Designing a minibinder against a DUF7344 domain-containing protein

Our target is a DUF7344 domain-containing protein from Haloarchaeobius, possibly a single domain of it, and the binder is a minibinder of 81 residues.

The target sequence is MPRDRSDARADDAGGETTAAGLADDQLYRGLAATERRRVLYALLTVGPATAQQLATVLAGWQAGDSGRLVTAEQREELLTELVHVHLPLLDETGLVVRERPSSDIEIGPLDPRVRQLVRDSIAAEAAEE

The starting design, our first reference, is MIKKLKKELEEELKKENKDYDKIQEIMNKLFEEFKETGGLTEAIKSILDAVDKYENDEGKELTDDELNLIYIFIGFLFKAQ

In silico complex, binder last:
């Protein structure tokens, strides 16, 4: 018996497959670390980037925050955390996309309100200074 | 102009005895060029691309001093947003 192909299009096509919304619990898993919010903001700002480039951004951000030098070893630690912890979680939650683990990382399909939430979280960080 | 400045940064990063004042000058010019033409985004990406290309092509990381010059500039650019 052929399946009813119209069901997959008609009712659940509310766009759930294309954008993370504010009611999505997975969003808040993704946002629950400063580093991950900064990664998302970086991707919204500069577009696709490699993990190494994102580590450089996080290192520069950390240096700017603390006024302290960041060593090559510290950048390597940031890269390790990105590759093994943050990027897999951001990928799992749909907040970033990549074709392969070694590919450029891109911002995922985010509801405009989620995009604004990310920007607001960064603005709140700057205000805490 | 942006292609030229990106190439100049790449060339300066390759030098064994790097001129940090010149690197800073190139990054400042990238900042001013993108500010005038409407994109801190492209300035940041140009700096990131130049660092990535150097490390990939040379098979070695920049020194701590070189990286921290670039890190401070990147931090400034994101804070200027």
């Amino acid at each position: 018996m052929p399946r009813d192909r119209s069901d997959a299009r008609a009712d659940d096509a509310g766009g759930e497959t294309t954008a993370a919304g504010l009611a999505d619990d997975q969003l808040y898993r993704g946002l629950a670390a400063t580093e991950r919010r900064r990664v998302l903001y970086a991707l919204l700002t500069v577009g696709p980037a490699t993990a190494q480039q994102l580590a450089t951004v996080l290192a520069g951000w950390q240096a700017g925050d603390s006024g302290r030098l960041v060593t090559a070893e510290q950048r390597e630690e940031l890269l390790t955390e990105l590759v093994h912890v943050h990027l897999p979680l951001l990928d799992e939650t749909g907040l970033v996309v990549r074709e392969r683990p070694s590919s450029d990382i891109e911002i995922g399909p985010l509801d405009p309100r989620v995009r604004q939430l990310v920007r607001d979280s960064i603005a709140a960080e700057a205000a805490e200074e | 102009m942006i292609k030229k400045l990106k190439k100049e940064l790449e060339e300066e990063l390759k030098k064994e005895n790097k001129d940090y004042d010149k690197i800073q000058e190139i990054m400042n010019k990238l900042f001013e060029e993108f500010k005038e033409t409407g994109g801190l985004t492209e300035a940041i990406k140009s700096i990131l691309d130049a660092v990535d290309k150097y490390e990939n092509d040379e098979g070695k990381e920049l020194t701590d001093d070189e990286l921290n010059l670039i890190y401070i500039f990147i931090g400034f650019l994101f804070k200027a947003q």

All the structures here are computed, and so is every effect on binding: each is a call based on how a structure prediction model scored the interface, not a measurement.

We begin with Glu55 to Asp. Glu55 sits in the binder's third helix, where it forms a salt bridge with the target's Arg75. Here's what Glu55 to Asp is predicted to do to this binder: it lowers affinity. The model gives no dependable placement for the variant, so there are no new contacts to read. Asp carries the same charge on a shorter side chain, so a likely reason is that it reaches Arg75 less well. The reference stays as it was.

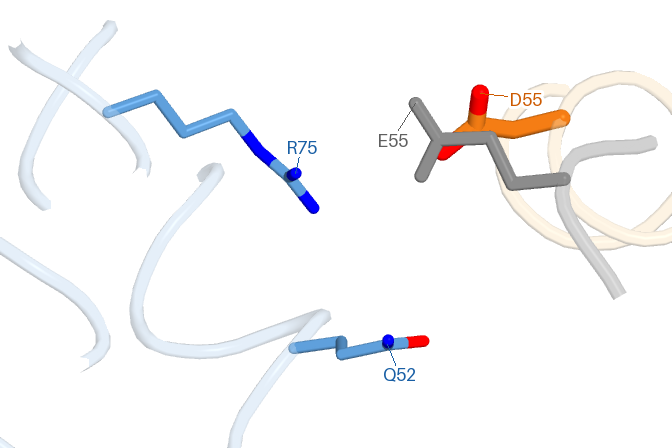
Close-up of Glu55 to Asp, with the old side chain in gray, the new one in orange, and the target's Gln52 and Arg75 in blue. Only one of the repeated predictions is pictured each time, with dashes for its possible hydrogen bonds; only those that persist from model to model count as bonds in the text.

Now a change is made to Leu48, also in helix 3: Leu48 to Ala. Leu48 lies against Gln53, Thr56 and Val57 on the target. The predicted outcome for binding is a decline. Again the variant's pose is too uncertain to list contacts. Ala is still nonpolar but much smaller, so it probably fills less of the space beside Val57 and its neighbors. We keep the starting design.

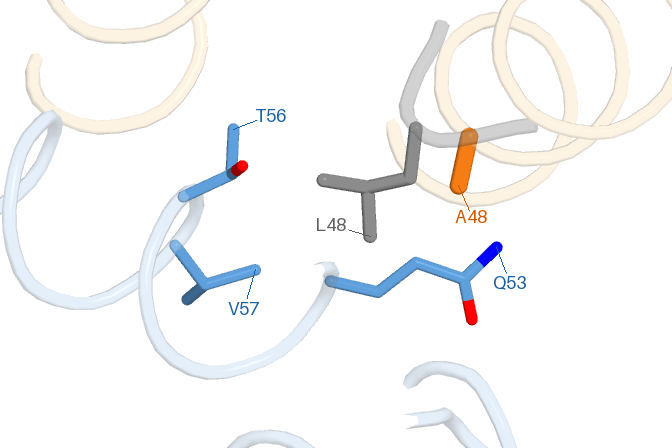
Close-up of Leu48 to Ala, with the target's Gln53, Thr56 and Val57.

The next variant is Tyr71 to Arg on the binder, in helix 4. Tyr71 touches a broad patch of the target: Thr56, Ala59, Gly60, Val70 and Arg75. Predicted affinity decreased relative to the reference. The new side chain has no reliable pose, but the chemistry offers a plausible reason. Arg brings a positive charge to a patch that is largely nonpolar and already holds a positive Arg75. The starting design remains the reference.

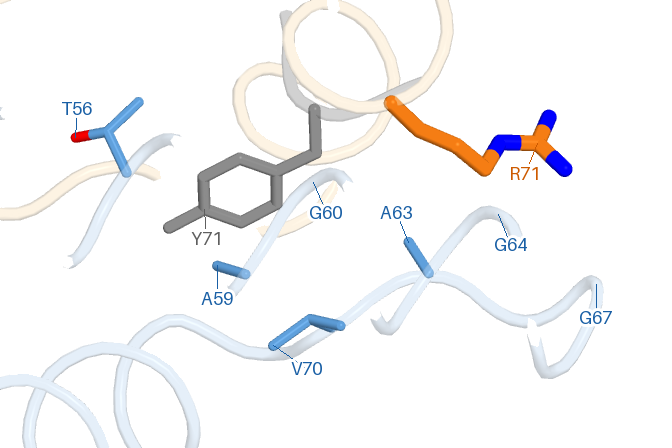
Close-up of Tyr71 to Arg, with the target's Thr56, Ala59, Gly60, Ala63, Gly64, Gly67 and Val70.

Two edits come together in the following variant: Leu48 to Gln and Asp49 to Glu. In the reference, Leu48 has the contacts we just met, and Asp49, beside it, hydrogen-bonds to the target's Gln53. The pair is predicted to weaken binding to the target. Neither new residue can be placed with confidence. Gln is polar where Leu was greasy, which may hurt, but this variant alone cannot divide the blame between the two edits. The reference does not move.

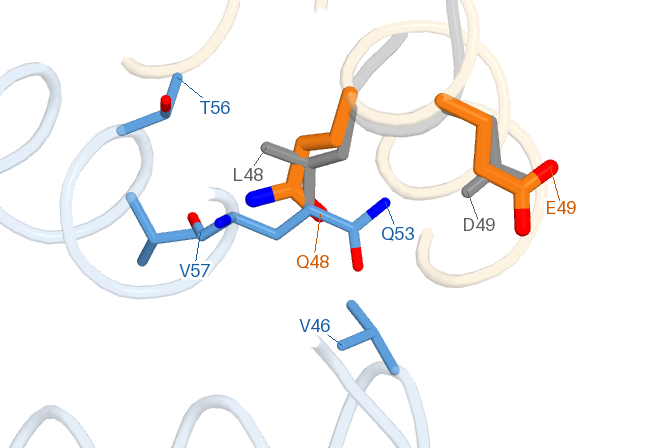
Close-up of Leu48 to Gln and Asp49 to Glu, with the variant laid onto the earlier design's pose and the target's Val46, Gln53, Thr56 and Val57 drawn.

Still in helix 3, we look at Asp52 to Glu. Asp52 rests against the target's Gln53. Here's what Asp52 to Glu does in the prediction: it keeps affinity essentially unchanged. Glu52 hydrogen-bonds to both Thr50 and Gln53 and touches both, while binder Thr41 loses its packing on the target's Thr45. The longer acid probably reaches farther, yet the added contacts bring no predicted gain. The starting design is still the one to beat.

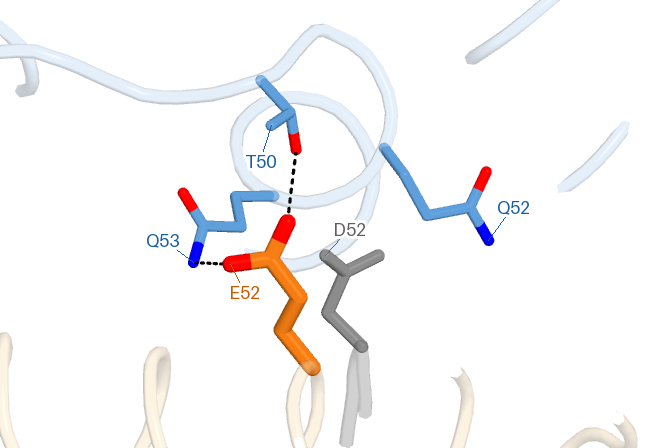
Close-up of Asp52 to Glu, with the target's Thr50, Gln52 and Gln53.

We return to position 71 with a different change, Tyr71 to Phe. The old Tyr covers Thr56, Ala59, Gly60, Val70 and Arg75. The computed outcome for binding is an improvement, so this variant becomes the new reference. Phe71 keeps all five of those contacts. Elsewhere on the binder, Glu61 gains a salt bridge with Arg75, Leu67 now packs on Arg75, and Gln81 hydrogen-bonds to the target's Tyr41. Phe is Tyr without the hydroxyl, and a less polar ring may simply suit this mostly nonpolar patch better.

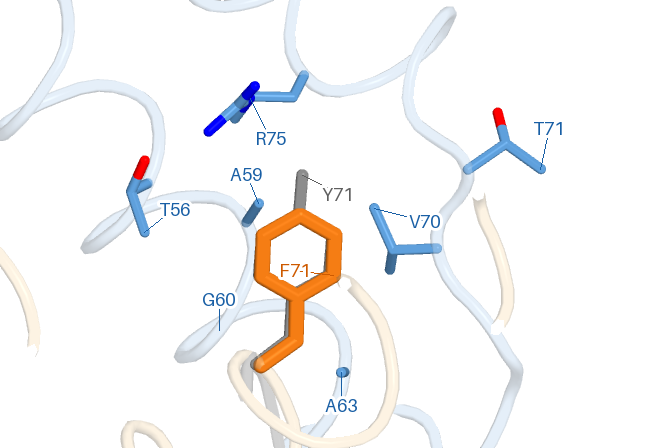
Close-up of Tyr71 to Phe, with the target's Thr56, Ala59, Gly60, Ala63, Val70, Thr71 and Arg75.

On the Phe71 reference, the next variant carries two edits, Glu61 to Phe and Asp64 to Ala. Glu61, in a loop, pairs with Arg75 but also sits close to Glu76, a like charge. Asp64, in helix 4, packs on Thr71 and hydrogen-bonds to the backbone of Ala72. Predicted affinity decreased sharply relative to the reference. Neither replacement has a trustworthy pose. Together the edits remove two acidic side chains, and with them a salt bridge and a hydrogen bond, which may explain the drop, though not which edit matters more. The Phe71 design stays in place.

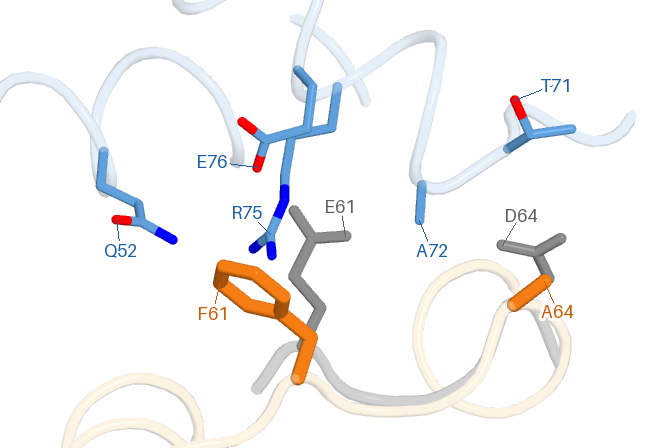
Close-up of Glu61 to Phe and Asp64 to Ala, with the target's Gln52, Thr71, Ala72, Arg75 and Glu76.

At the very end of the chain we have Gln81 to Leu. Gln81 hydrogen-bonds to the target's Tyr41 and packs on it. The edit is predicted to leave binding to the target about unchanged. Leu81 packs on Thr45 instead, and Thr41 of the binder loses its hydrogen bond to the backbone of that same Thr45. Leu cannot make the side-chain hydrogen bond that Gln made, but its new packing may offset the loss. The reference is unchanged too.

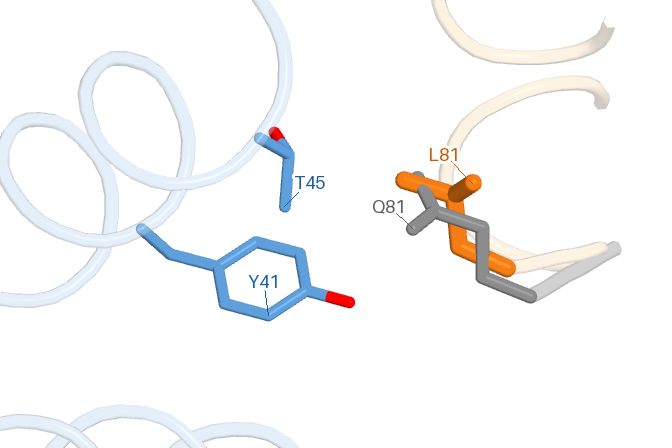
Close-up of Gln81 to Leu, with the target's Tyr41 and Thr45.

Position 61 comes back, this time alone, as Glu61 to Arg. Recall that Glu61 has Arg75 as a partner and Glu76 as an unfriendly neighbor. Here's what Glu61 to Arg does to this binder by the model's estimate: it keeps affinity about where it was. Arg61 forms a salt bridge with Glu76. With the charge reversed, the binder seems to trade one partner for the other, since the target offers both signs here. We carry on with the Phe71 design.

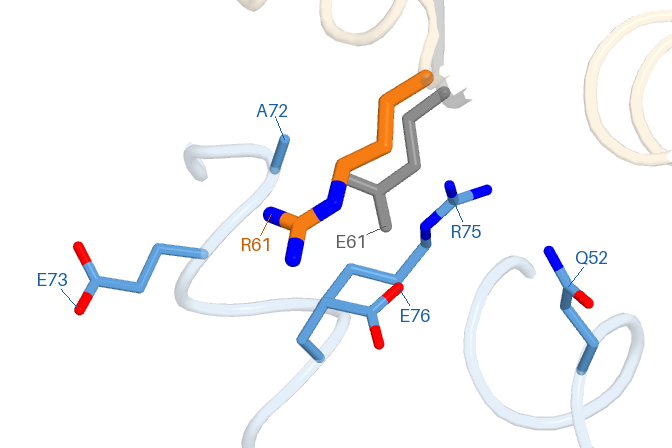
Close-up of Glu61 to Arg, with the target's Gln52, Ala72, Glu73, Arg75 and Glu76.

One residue along in the loop, a change is made to the binder: Leu62 to Phe. Leu62 only grazes the target's Ala72. The predicted outcome for binding is a steep decline. Phe62 has no steady contact with the target. Asn68 gains packing on Val70, but Glu61 loses its salt bridge with Arg75 and Leu67 its packing there. The bulkier ring may disturb its surroundings, though these contacts do not fully account for so large a drop. The reference holds.

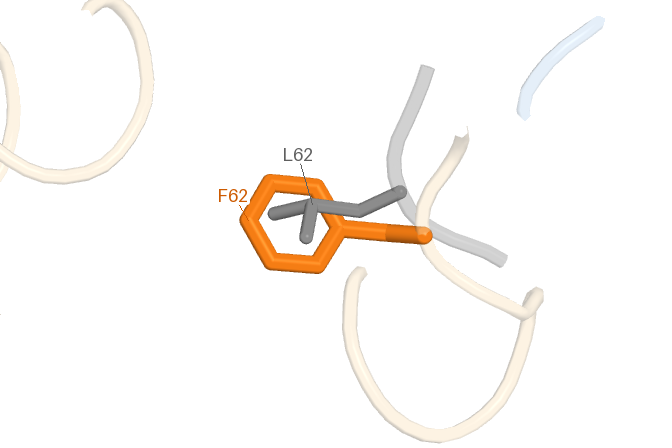
Close-up of Leu62 to Phe, where no target residue is close enough to be drawn.

Back in helix 3, the variant is Glu55 to Tyr on the binder. Glu55 still holds its salt bridge with Arg75. Predicted affinity decreased strongly relative to the reference. Tyr55 does touch Gln52 and Arg75, so contact is not what's missing. The likelier loss is the negative charge facing Arg75. Leu67 also gives up its packing on Arg75, and Gln81 its packing on Tyr41. The Phe71 design remains the reference.

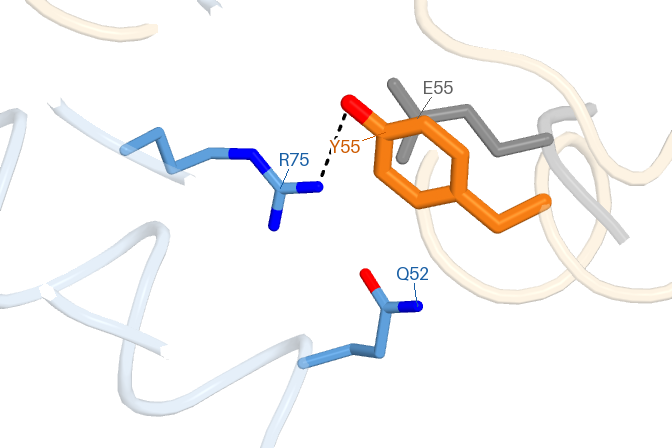
Close-up of Glu55 to Tyr, with the target's Gln52 and Arg75.

Now we see Leu48 to Gln by itself. Leu48 packs on Gln53, Thr56 and Val57, as before. This single edit is predicted to weaken binding to the target by a wide margin. The modelled binder shifts, and Gln48 has only a slight touch on Val46. Phe76 picks up packing on Gly64 and Lys79 on Trp61, but Thr41, Lys45 and Asp49 all lose hydrogen bonds to the target. A polar side chain is probably a poor replacement for a greasy one at this spot. The reference is kept.

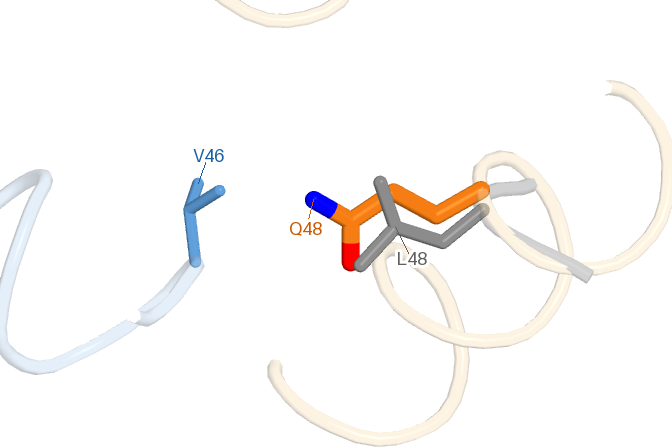
Close-up of Leu48 to Gln, with the old binder laid onto the new pose and the target's Val46 drawn.

Leu62 gets another substitution, Leu62 to Met. The old Leu makes only that faint contact with Ala72. Here's what Leu62 to Met does, as computed: it lowers affinity. Met62 has no steady target contact, and the salt bridge from Glu61 to Arg75 disappears. That loss is unlikely to be the whole story, because Glu61 to Arg gave up the same bridge at no predicted cost, while gaining another. The contacts leave this one partly unexplained, and the reference stands.

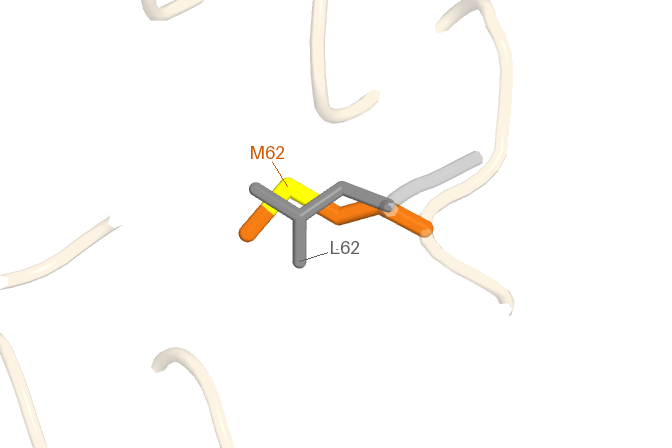
Close-up of Leu62 to Met, where no target residue is close enough to be drawn.

The next change has two parts: Thr41 to Ser in helix 3 and Ile72 to Met in helix 4. Thr41 hydrogen-bonds to the backbone of Thr45 and packs on Thr45 and Val46. Ile72 has no steady target contact. The predicted outcome for binding is an improvement, and the double variant becomes the reference. Oddly, Ser41 now hardly meets Thr45 and Val46, and Met72 still has no steady contact. Asp52 gains a hydrogen bond to Gln53, while Gln81 loses its own to Tyr41. The contacts do not explain the gain, and we cannot assign it to either edit.

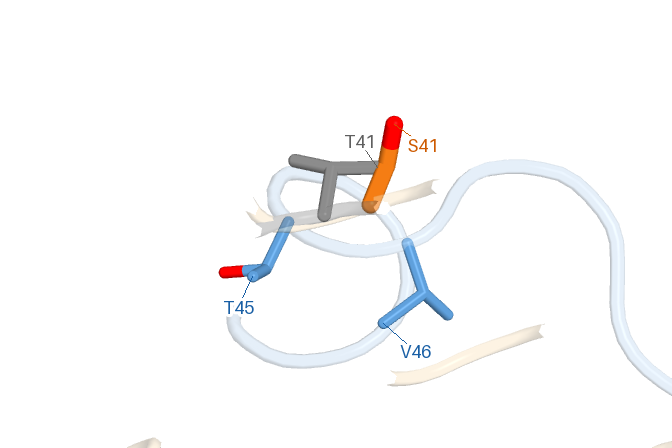
Close-up of Thr41 to Ser, with the target's Thr45 and Val46.

With Ser41 and Met72 in place, consider variant Asp57 to Ile on the binder, near the end of helix 3. Asp57 has no steady contact with the target. Predicted affinity decreased relative to the reference. Ile57 makes no steady contact either. Asp52 loses its touch and hydrogen bond with Gln53, and Glu61 its salt bridge with Arg75, though Gln81 regains a hydrogen bond to Tyr41. The edit replaces a charged residue with a greasy one that finds no partner on the target, so any effect is probably indirect. We stay with the reference.

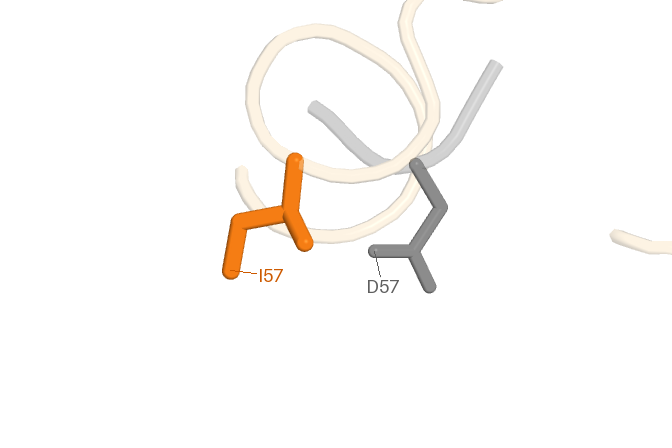
Close-up of Asp57 to Ile, with the old binder laid onto the new pose and no target residue close enough to be drawn.

Gln81 to Leu appears again, now on this newer background, where Gln81 has just a light touch on Tyr41. The edit is predicted to leave binding to the target roughly unchanged, as it did before. Leu81 packs on Thr45, and Ser41 gains a hydrogen bond to the backbone of Thr45. Against that, Asp52 loses its hydrogen bond to Gln53, and Phe78 its packing on Thr45. Small gains and losses may cancel. The reference does not change.

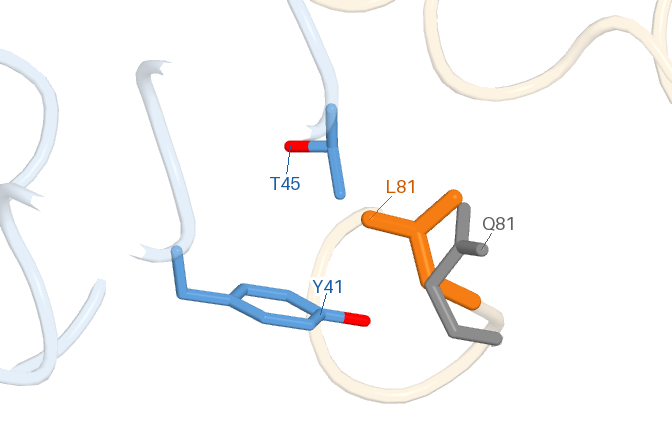
Close-up of Gln81 to Leu on the newer background, with the target's Tyr41 and Thr45.

In helix 4 we come to Phe78 to Ile. Phe78 reaches Tyr41, Ala42, Thr45, Val57 and Trp61 on the target. Here's what Phe78 to Ile does to this binder in the prediction: it raises affinity, and the variant becomes the reference. Ile78 keeps only the packing on Trp61, while Ser41 gains a hydrogen bond to the backbone of Thr45. Ile is smaller but still greasy, which fits a place beside Trp61. Why fewer contacts should score better, the contacts themselves do not say.

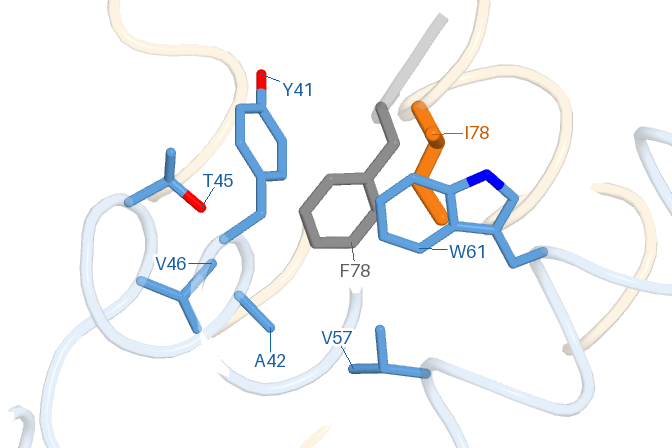
Close-up of Phe78 to Ile, with the target's Tyr41, Ala42, Thr45, Val46, Val57 and Trp61.

That variant is the best design overall, with Ser41, Phe71, Met72 and Ile78 setting it apart from the start. It is predicted to bind far better than the starting design, in a confidently modelled pose. Its sequence is MIKKLKKELEEELKKENKDYDKIQEIMNKLFEEFKETGGLSEAIKSILDAVDKYENDEGKELTDDELNLIFMFIGFLIKAQ

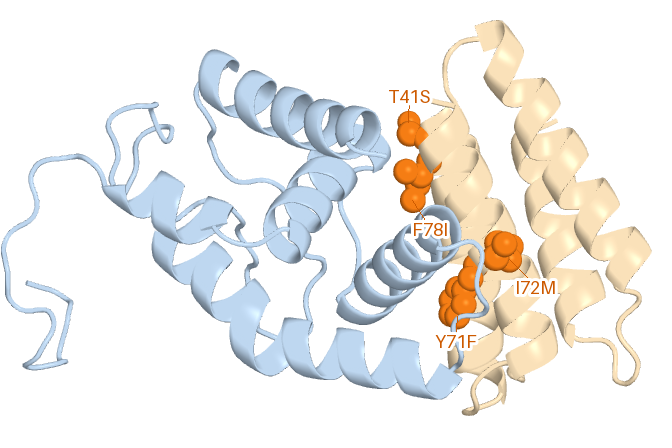
The whole final complex, with the target in pale blue, the binder in pale orange, and the side chains that differ from the start as orange spheres.

So what does this target want from a binder? The predictions favor a greasy center with well-placed charges around it. At position 48, keep Leu against Gln53, Thr56 and Val57: the smaller Ala and the polar Gln both look worse. At 71, use an aromatic ring, preferably Phe over Tyr, and avoid the positive charge of Arg. At 78, Ile beside Trp61 is favored over Phe.

At 55, keep Glu facing Arg75. Asp has the charge but is shorter, Tyr makes contact but lacks the charge, and both are predicted to lose. Position 61 is more forgiving about sign, since Glu and Arg come out about even between Arg75 and Glu76. Losing the acids at 61 and 64 together looks costly, though we can't say which matters more. Asp or Glu serves at 52, and Gln or Leu at 81.

Residues with little or no target contact still deserve care: the predictions favor leaving Leu62 and Asp57 alone. Ser41 and Met72 are worth keeping as a pair, with their separate contributions still open.